Researcher: The target is FeoA, a ferrous iron uptake system component from Cyclobacteriaceae: MTADQLKISHSAIIEDLIDSPLKVNLMELGFLPGKKITLQFKAPSNGPLAFLIENTLLALRKQEAALLQVKIIS

The starting antibody Fv is: VH: QVQLQESGPGLVKPSQTLSLTCSFSGFSRSTDFLYVGWIRQPSGKGLEWLAHIDWEEEPVYNPSLKSRLTISKDTSKNQVSLKITSVTAADTAVYFCAHERFAVNAINYWGQGTLVTVSS VL: DIQMTQSTSSLSASVGDRVTITCRASQSVLFFLNWYQQKPGKAVKLLIYYASKVASGVPSRFSGSGSGTDYTLTISSLQQEDFATYFCQQAVTSLSTFGQGTKLEIK

What is the site like?

Modeller: Its helices present L22, N25, L26, E28, L29 and E64, beside strands and loops carrying F41, A43, P48, L57, A59 and R61. It is largely hydrophobic, with scattered charges. Antibody residues take HC or LC for heavy or light chain, unlabelled residues are the target's, and numbering is sequential along each chain. All structures and binding outcomes here are computed predictions, not measurements.

Researcher: What does HC R29S + LC Y50D do?

Modeller: HC R29 forms a salt bridge with E28, while LC Y50 lies against A59 and hydrogen-bonds to its backbone. Predicted affinity falls sharply, so the start remains the working design. The serine has no stable contact and the aspartate hardly reaches A59. Either loss could be responsible.

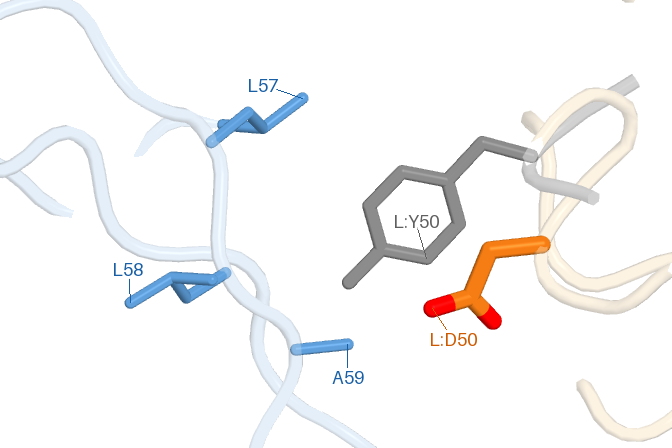
LC Y50D near target L57, L58 and A59, with the old side chain gray, the new one orange and target residues blue. These views use one predicted model apiece and draw its polar contacts as dashes; only those that persist from model to model count as bonds in the text.

Researcher: And HC A103G + LC Y50L?

Modeller: HC A103 shares a backbone-to-backbone hydrogen bond with A59, the residue LC Y50 also meets. This variant outperforms the start in silico and becomes the working design. Glycine keeps the backbone bond, leucine covers L57 and A59, and LC F32 gains F41 and L49. Nonpolar contact may suit this strand better than tyrosine's hydrogen bond, though neither mutation is tested alone.

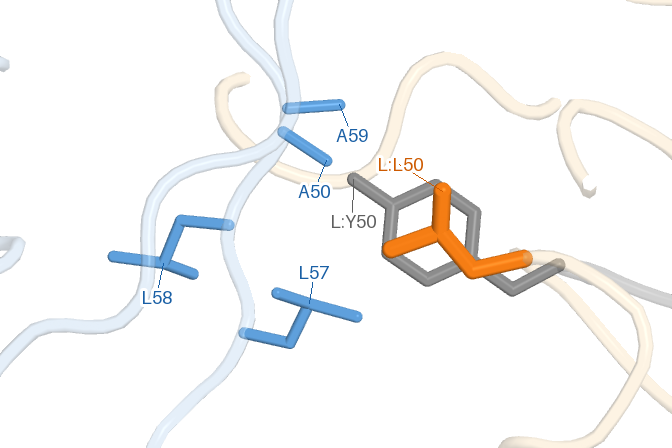
LC Y50L beside target A50, L57, L58 and A59.

Researcher: What about HC N105L?

Modeller: The asparagine rests against P48 and A59. Predicted affinity increases, and the mutation is kept. Leucine retains both contacts and adds R61, although LC V92 loses P44. A hydrophobic side chain probably better matches proline, alanine and the aliphatic stem of arginine.

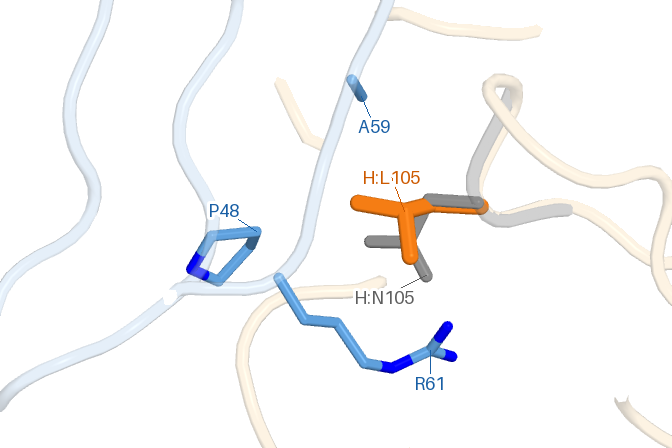
HC N105L with target P48, A59 and R61.

Researcher: How does HC Y35T+F102L + LC L30S+F31I fare?

Modeller: HC Y35 contacts R61 and hydrogen-bonds to E64, and HC F102 sits among L22, N25, L26, L29, L60 and E64. LC L30 meets A43, and LC F31 meets F41. Predicted affinity rises, so all four enter the working design. HC L102 keeps N25, L26, L29 and E64, LC I31 keeps F41, and HC T35 and LC S30 only graze the target. LC F32 gains A59, while HC L34 loses N25. Smaller side chains may let the surfaces settle together, but the contacts do not clearly explain the gain.

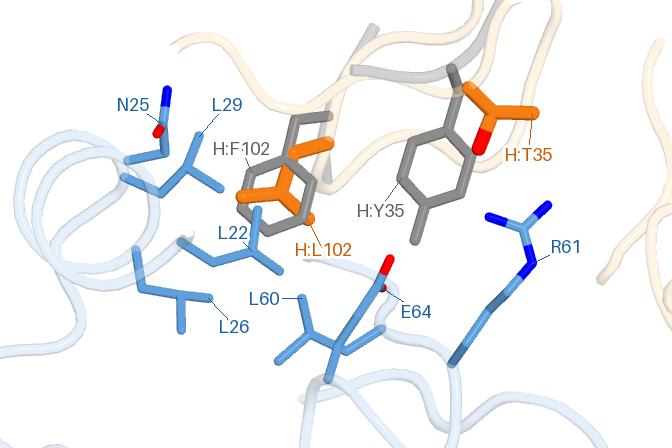
HC F102L+Y35T amid target L22, N25, L26, L29, L60, R61 and E64.

Researcher: What happens with HC E100W+L102M + LC L50V+A91I?

Modeller: HC E100 forms a salt bridge with R61, HC L102 lies against the helices, LC L50 covers L57 and A59, and LC A91 skims P48. The variant underperforms badly in silico and is dropped. Methionine keeps the helical contacts and isoleucine remains marginal, but tryptophan loses the salt bridge and valine scarcely reaches the strand. Those two losses are the likeliest causes.

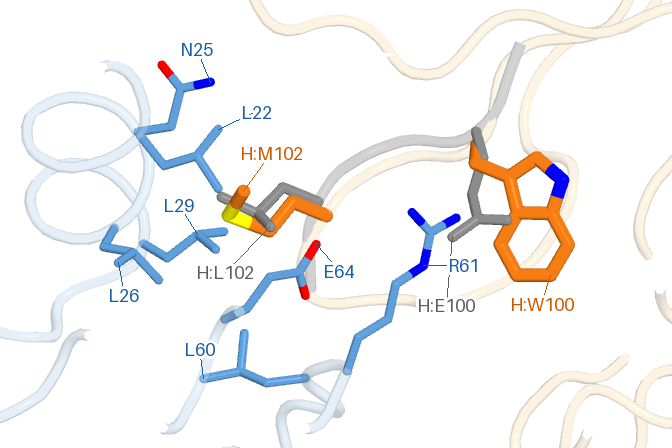
HC L102M+E100W among target N25, L26, L29, R61 and E64.

Researcher: And LC A91V alone?

Modeller: The alanine only brushes P48. Predicted affinity is essentially unchanged, and the working design stays. Valine makes the same glancing contact, so it seems to add little. LC F32 loses A59 without evident cost.

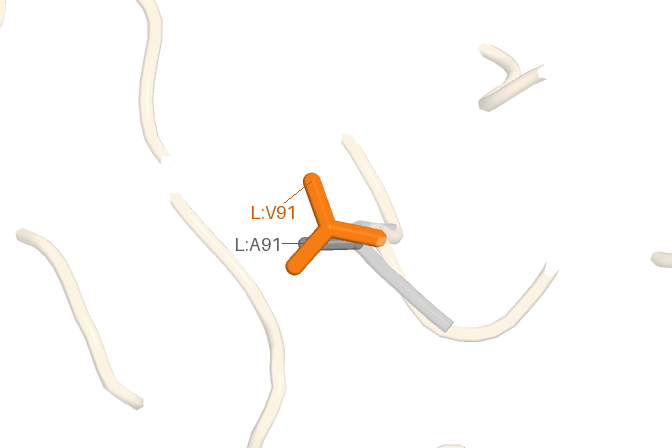
LC A91V, with no target residue close enough to draw.

Researcher: What of HC T31V+F33M+E100L + LC F32E?

Modeller: HC T31 grazes P21 and N25, HC F33 rests on P21, and HC E100 pairs with R61. LC F32 nestles among F41, K42, A43, P48, L49, A50 and A59. The combination is predicted to be very harmful and is discarded. No reliable bound structure emerges, so new contacts cannot be read. Placing a charge in a mostly nonpolar pocket while removing a salt bridge is a plausible cause.

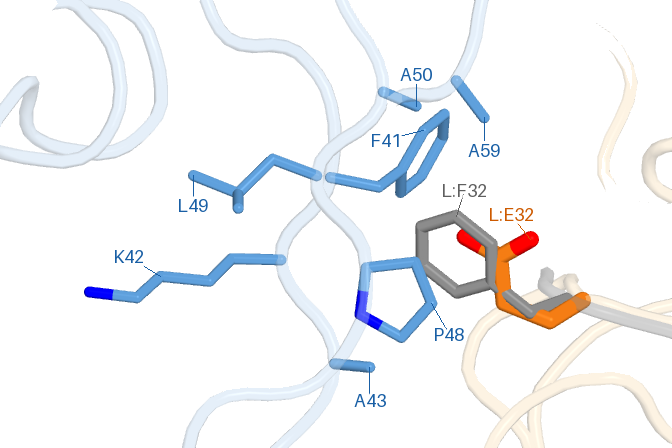
LC F32E with target F41, K42, A43, P48, L49, A50 and A59.

Researcher: How about HC R29S+D32N + LC A91F+V92I?

Modeller: HC R29 pairs with E28, HC D32 has no lasting contact, LC A91 skims P48, and LC V92 meets A43. Predicted affinity decreases, so none is kept. Isoleucine adds P44, phenylalanine stays peripheral, neither new HC residue engages the target, and LC F32 loses A59. I suspect the missing E28 salt bridge, since both variants containing HC R29S lose ground, though neither isolates it.

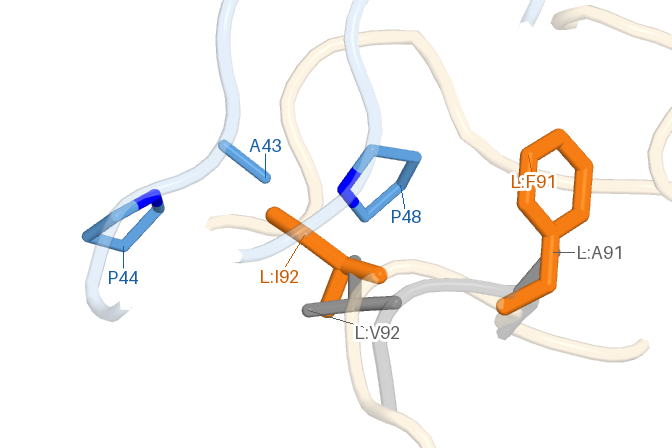
LC V92I+A91F near target A43, P44 and P48.

Researcher: What does LC L95S do?

Modeller: That leucine has no consistent target contact. The mutation is predicted to be harmless but is not adopted. Serine finds no partner either, which probably explains the indifference.

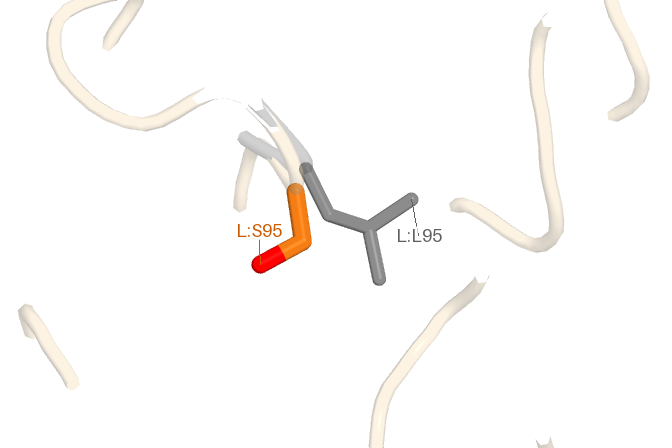
LC L95S, with no target residue near enough to show.

Researcher: And HC D32T+F33L+T35W + LC I31L?

Modeller: HC D32 is unengaged, HC F33 touches P21, HC T35 brushes R61, and LC I31 meets F41. Predicted affinity holds about level, leaving the working design in place. HC T32 stays free, HC L33 loses P21, HC W35 leans on R61, and LC L31 keeps F41. With some neighboring contacts also shifting, gains and losses may cancel, or these positions may simply be tolerant.

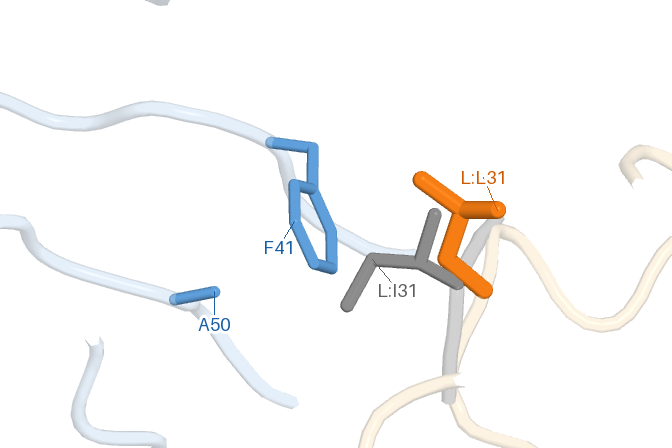
LC I31L beside target F41 and A50.

Researcher: What about HC F33S?

Modeller: The phenylalanine lies against P21. In silico, the variant roughly matches the working design, which stays. Serine still contacts P21 and HC W55 gains Q63, so the aromatic ring appears dispensable.

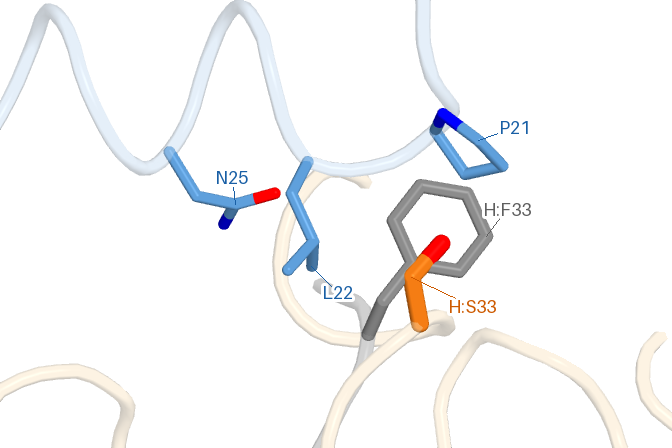
HC F33S near target P21, L22 and N25.

Researcher: How does HC T31A+D54R+E100R + LC V92Y compare?

Modeller: HC T31 skims P21 and N25, HC D54 grazes Q63, HC E100 pairs with R61, and LC V92 touches A43. The variant underperforms in silico and is set aside. Alanine contacts P21 and tyrosine adds P44, but both arginines bring positive charge close to R61. Repulsion probably outweighs a new salt bridge between HC R100 and E64. HC L105 and LC F32 also lose contacts.

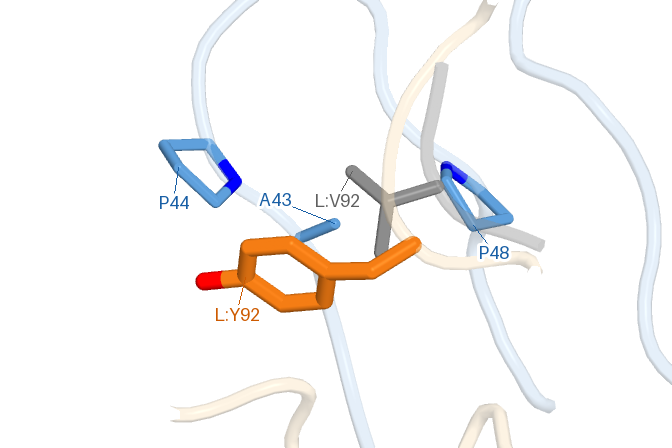
LC V92Y with target A43, P44 and P48.

Researcher: And HC R29I + LC F32E+L50R+V92I?

Modeller: HC R29 pairs with E28, LC F32 fills the pocket around F41 and P48, LC L50 covers L57 and A59, and LC V92 meets A43. Predicted affinity falls steeply, and the working design stands. The antibody cannot be placed with confidence. Charges at two nonpolar contacts, plus removal of E28's partner, could explain that.

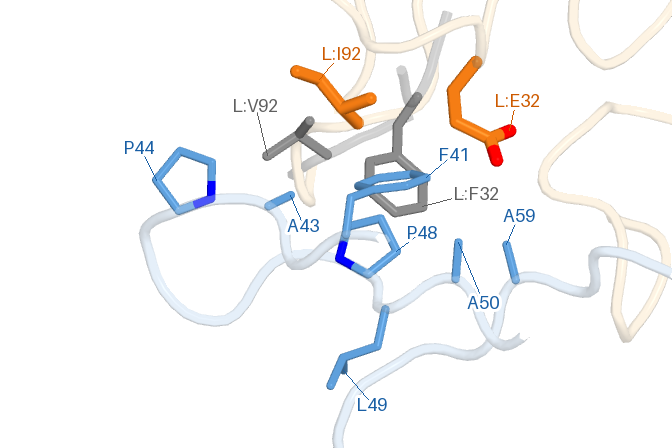
LC F32E+V92I among target F41, A43, P44, P48, L49, A50 and A59.

Researcher: What happens with HC E100A+L102I+G103V + LC F32I?

Modeller: HC E100 pairs with R61, HC L102 meets the helices, HC G103 bonds to A59's backbone, and LC F32 occupies its pocket. Predicted affinity decreases greatly, so nothing carries forward. Alanine loses R61, although HC D54 picks up that salt bridge. Valine keeps the backbone bond and reaches L29, L58 and L60, perhaps displacing HC I102, which contacts only L22 and E64. LC I32 retains just P48, suggesting that hydrophobicity cannot replace the ring's shape. The blame may be shared.

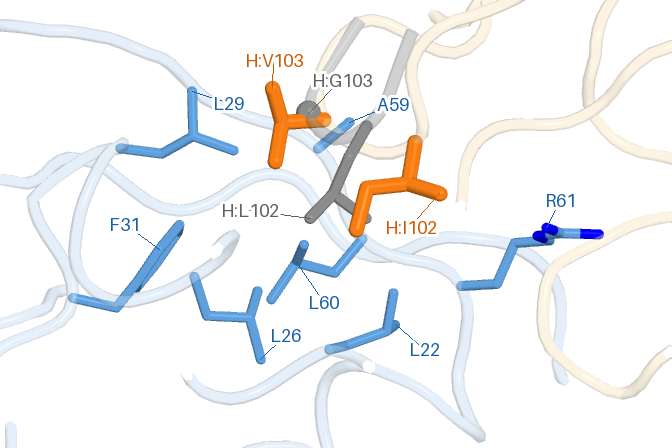
HC L102I+G103V amid target L22, L26, L29, F31, A59, L60 and R61.

Researcher: What of HC D32G?

Modeller: The aspartate has no stable partner on the target. The mutation is predicted to be harmless, and the working design is unchanged. Glycine is equally unengaged, so this side chain probably contributes little.

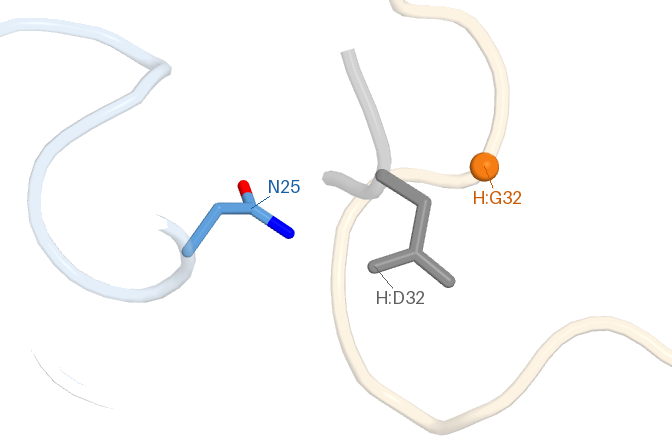
HC D32G near target N25.

Researcher: And HC G103F+L105Y + LC S28W+L50V?

Modeller: HC G103 bonds to A59, HC L105 contacts P48, A59 and R61, LC S28 brushes P44, and LC L50 covers L57 and A59. The variant underperforms by a wide margin in silico and is dropped. Phenylalanine keeps the backbone bond but takes over L26 and L29 from HC L102. Tyrosine leaves P48 and hydrogen-bonds to E64, while HC E100 loses its salt bridge. Tryptophan and valine make only faint contact. The bulky HC rings probably disrupt their neighbors, and the shorter LC valine may add to the cost.

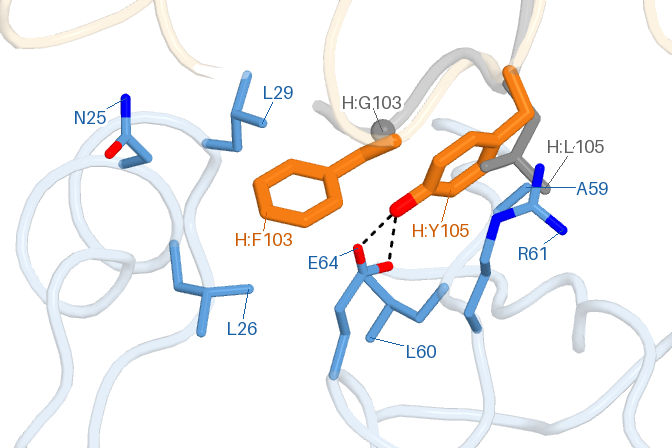
HC G103F+L105Y with target N25, L26, L29, A59, L60, R61 and E64.

Researcher: Which design is best overall?

Modeller: The working design, carrying HC Y35T+F102L+A103G+N105L + LC L30S+F31I+Y50L, far outperforms the start in silico and has a confidently predicted interface. Its sequence is: VH: QVQLQESGPGLVKPSQTLSLTCSFSGFSRSTDFLTVGWIRQPSGKGLEWLAHIDWEEEPVYNPSLKSRLTISKDTSKNQVSLKITSVTAADTAVYFCAHERLGVLAINYWGQGTLVTVSS VL: DIQMTQSTSSLSASVGDRVTITCRASQSVSIFLNWYQQKPGKAVKLLIYLASKVASGVPSRFSGSGSGTDYTLTISSLQQEDFATYFCQQAVTSLSTFGQGTKLEIK

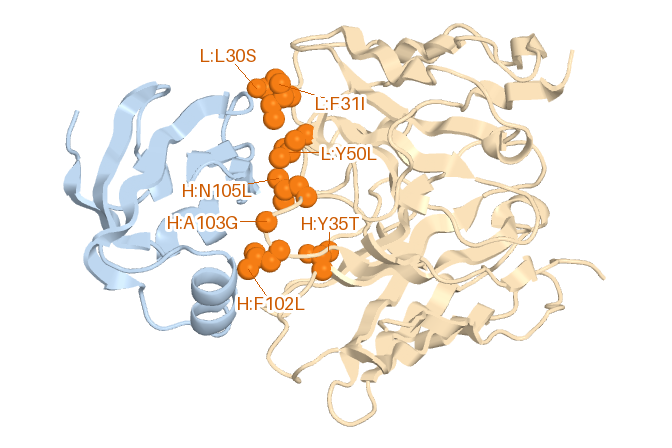
The whole final complex, with the target pale blue, the binder pale orange and side chains that differ from the start as orange spheres.

Researcher: So what does this target want from a binder?

Modeller: The predictions favor well-fitted hydrophobic side chains around A59: leucine at HC 105, leucine at LC 50 and phenylalanine at LC 32. They also favor a tiny residue at HC 103 for the backbone hydrogen bond, leucine at HC 102 against the helices, and complementary charges, with HC E100 facing R61 and HC R29 facing E28. HC W55 covers P21, L22 and L67, but no variant tests it. Only HC N105L shows a gain in isolation, so the other preferences are inferred from combinations.

HC 32, HC 33 and LC 95 appear tolerant of change. The predictions argue against charges at LC 32 or LC 50, positive charge beside R61, removing either salt bridge, and bulk at HC 103, even when it creates new contacts.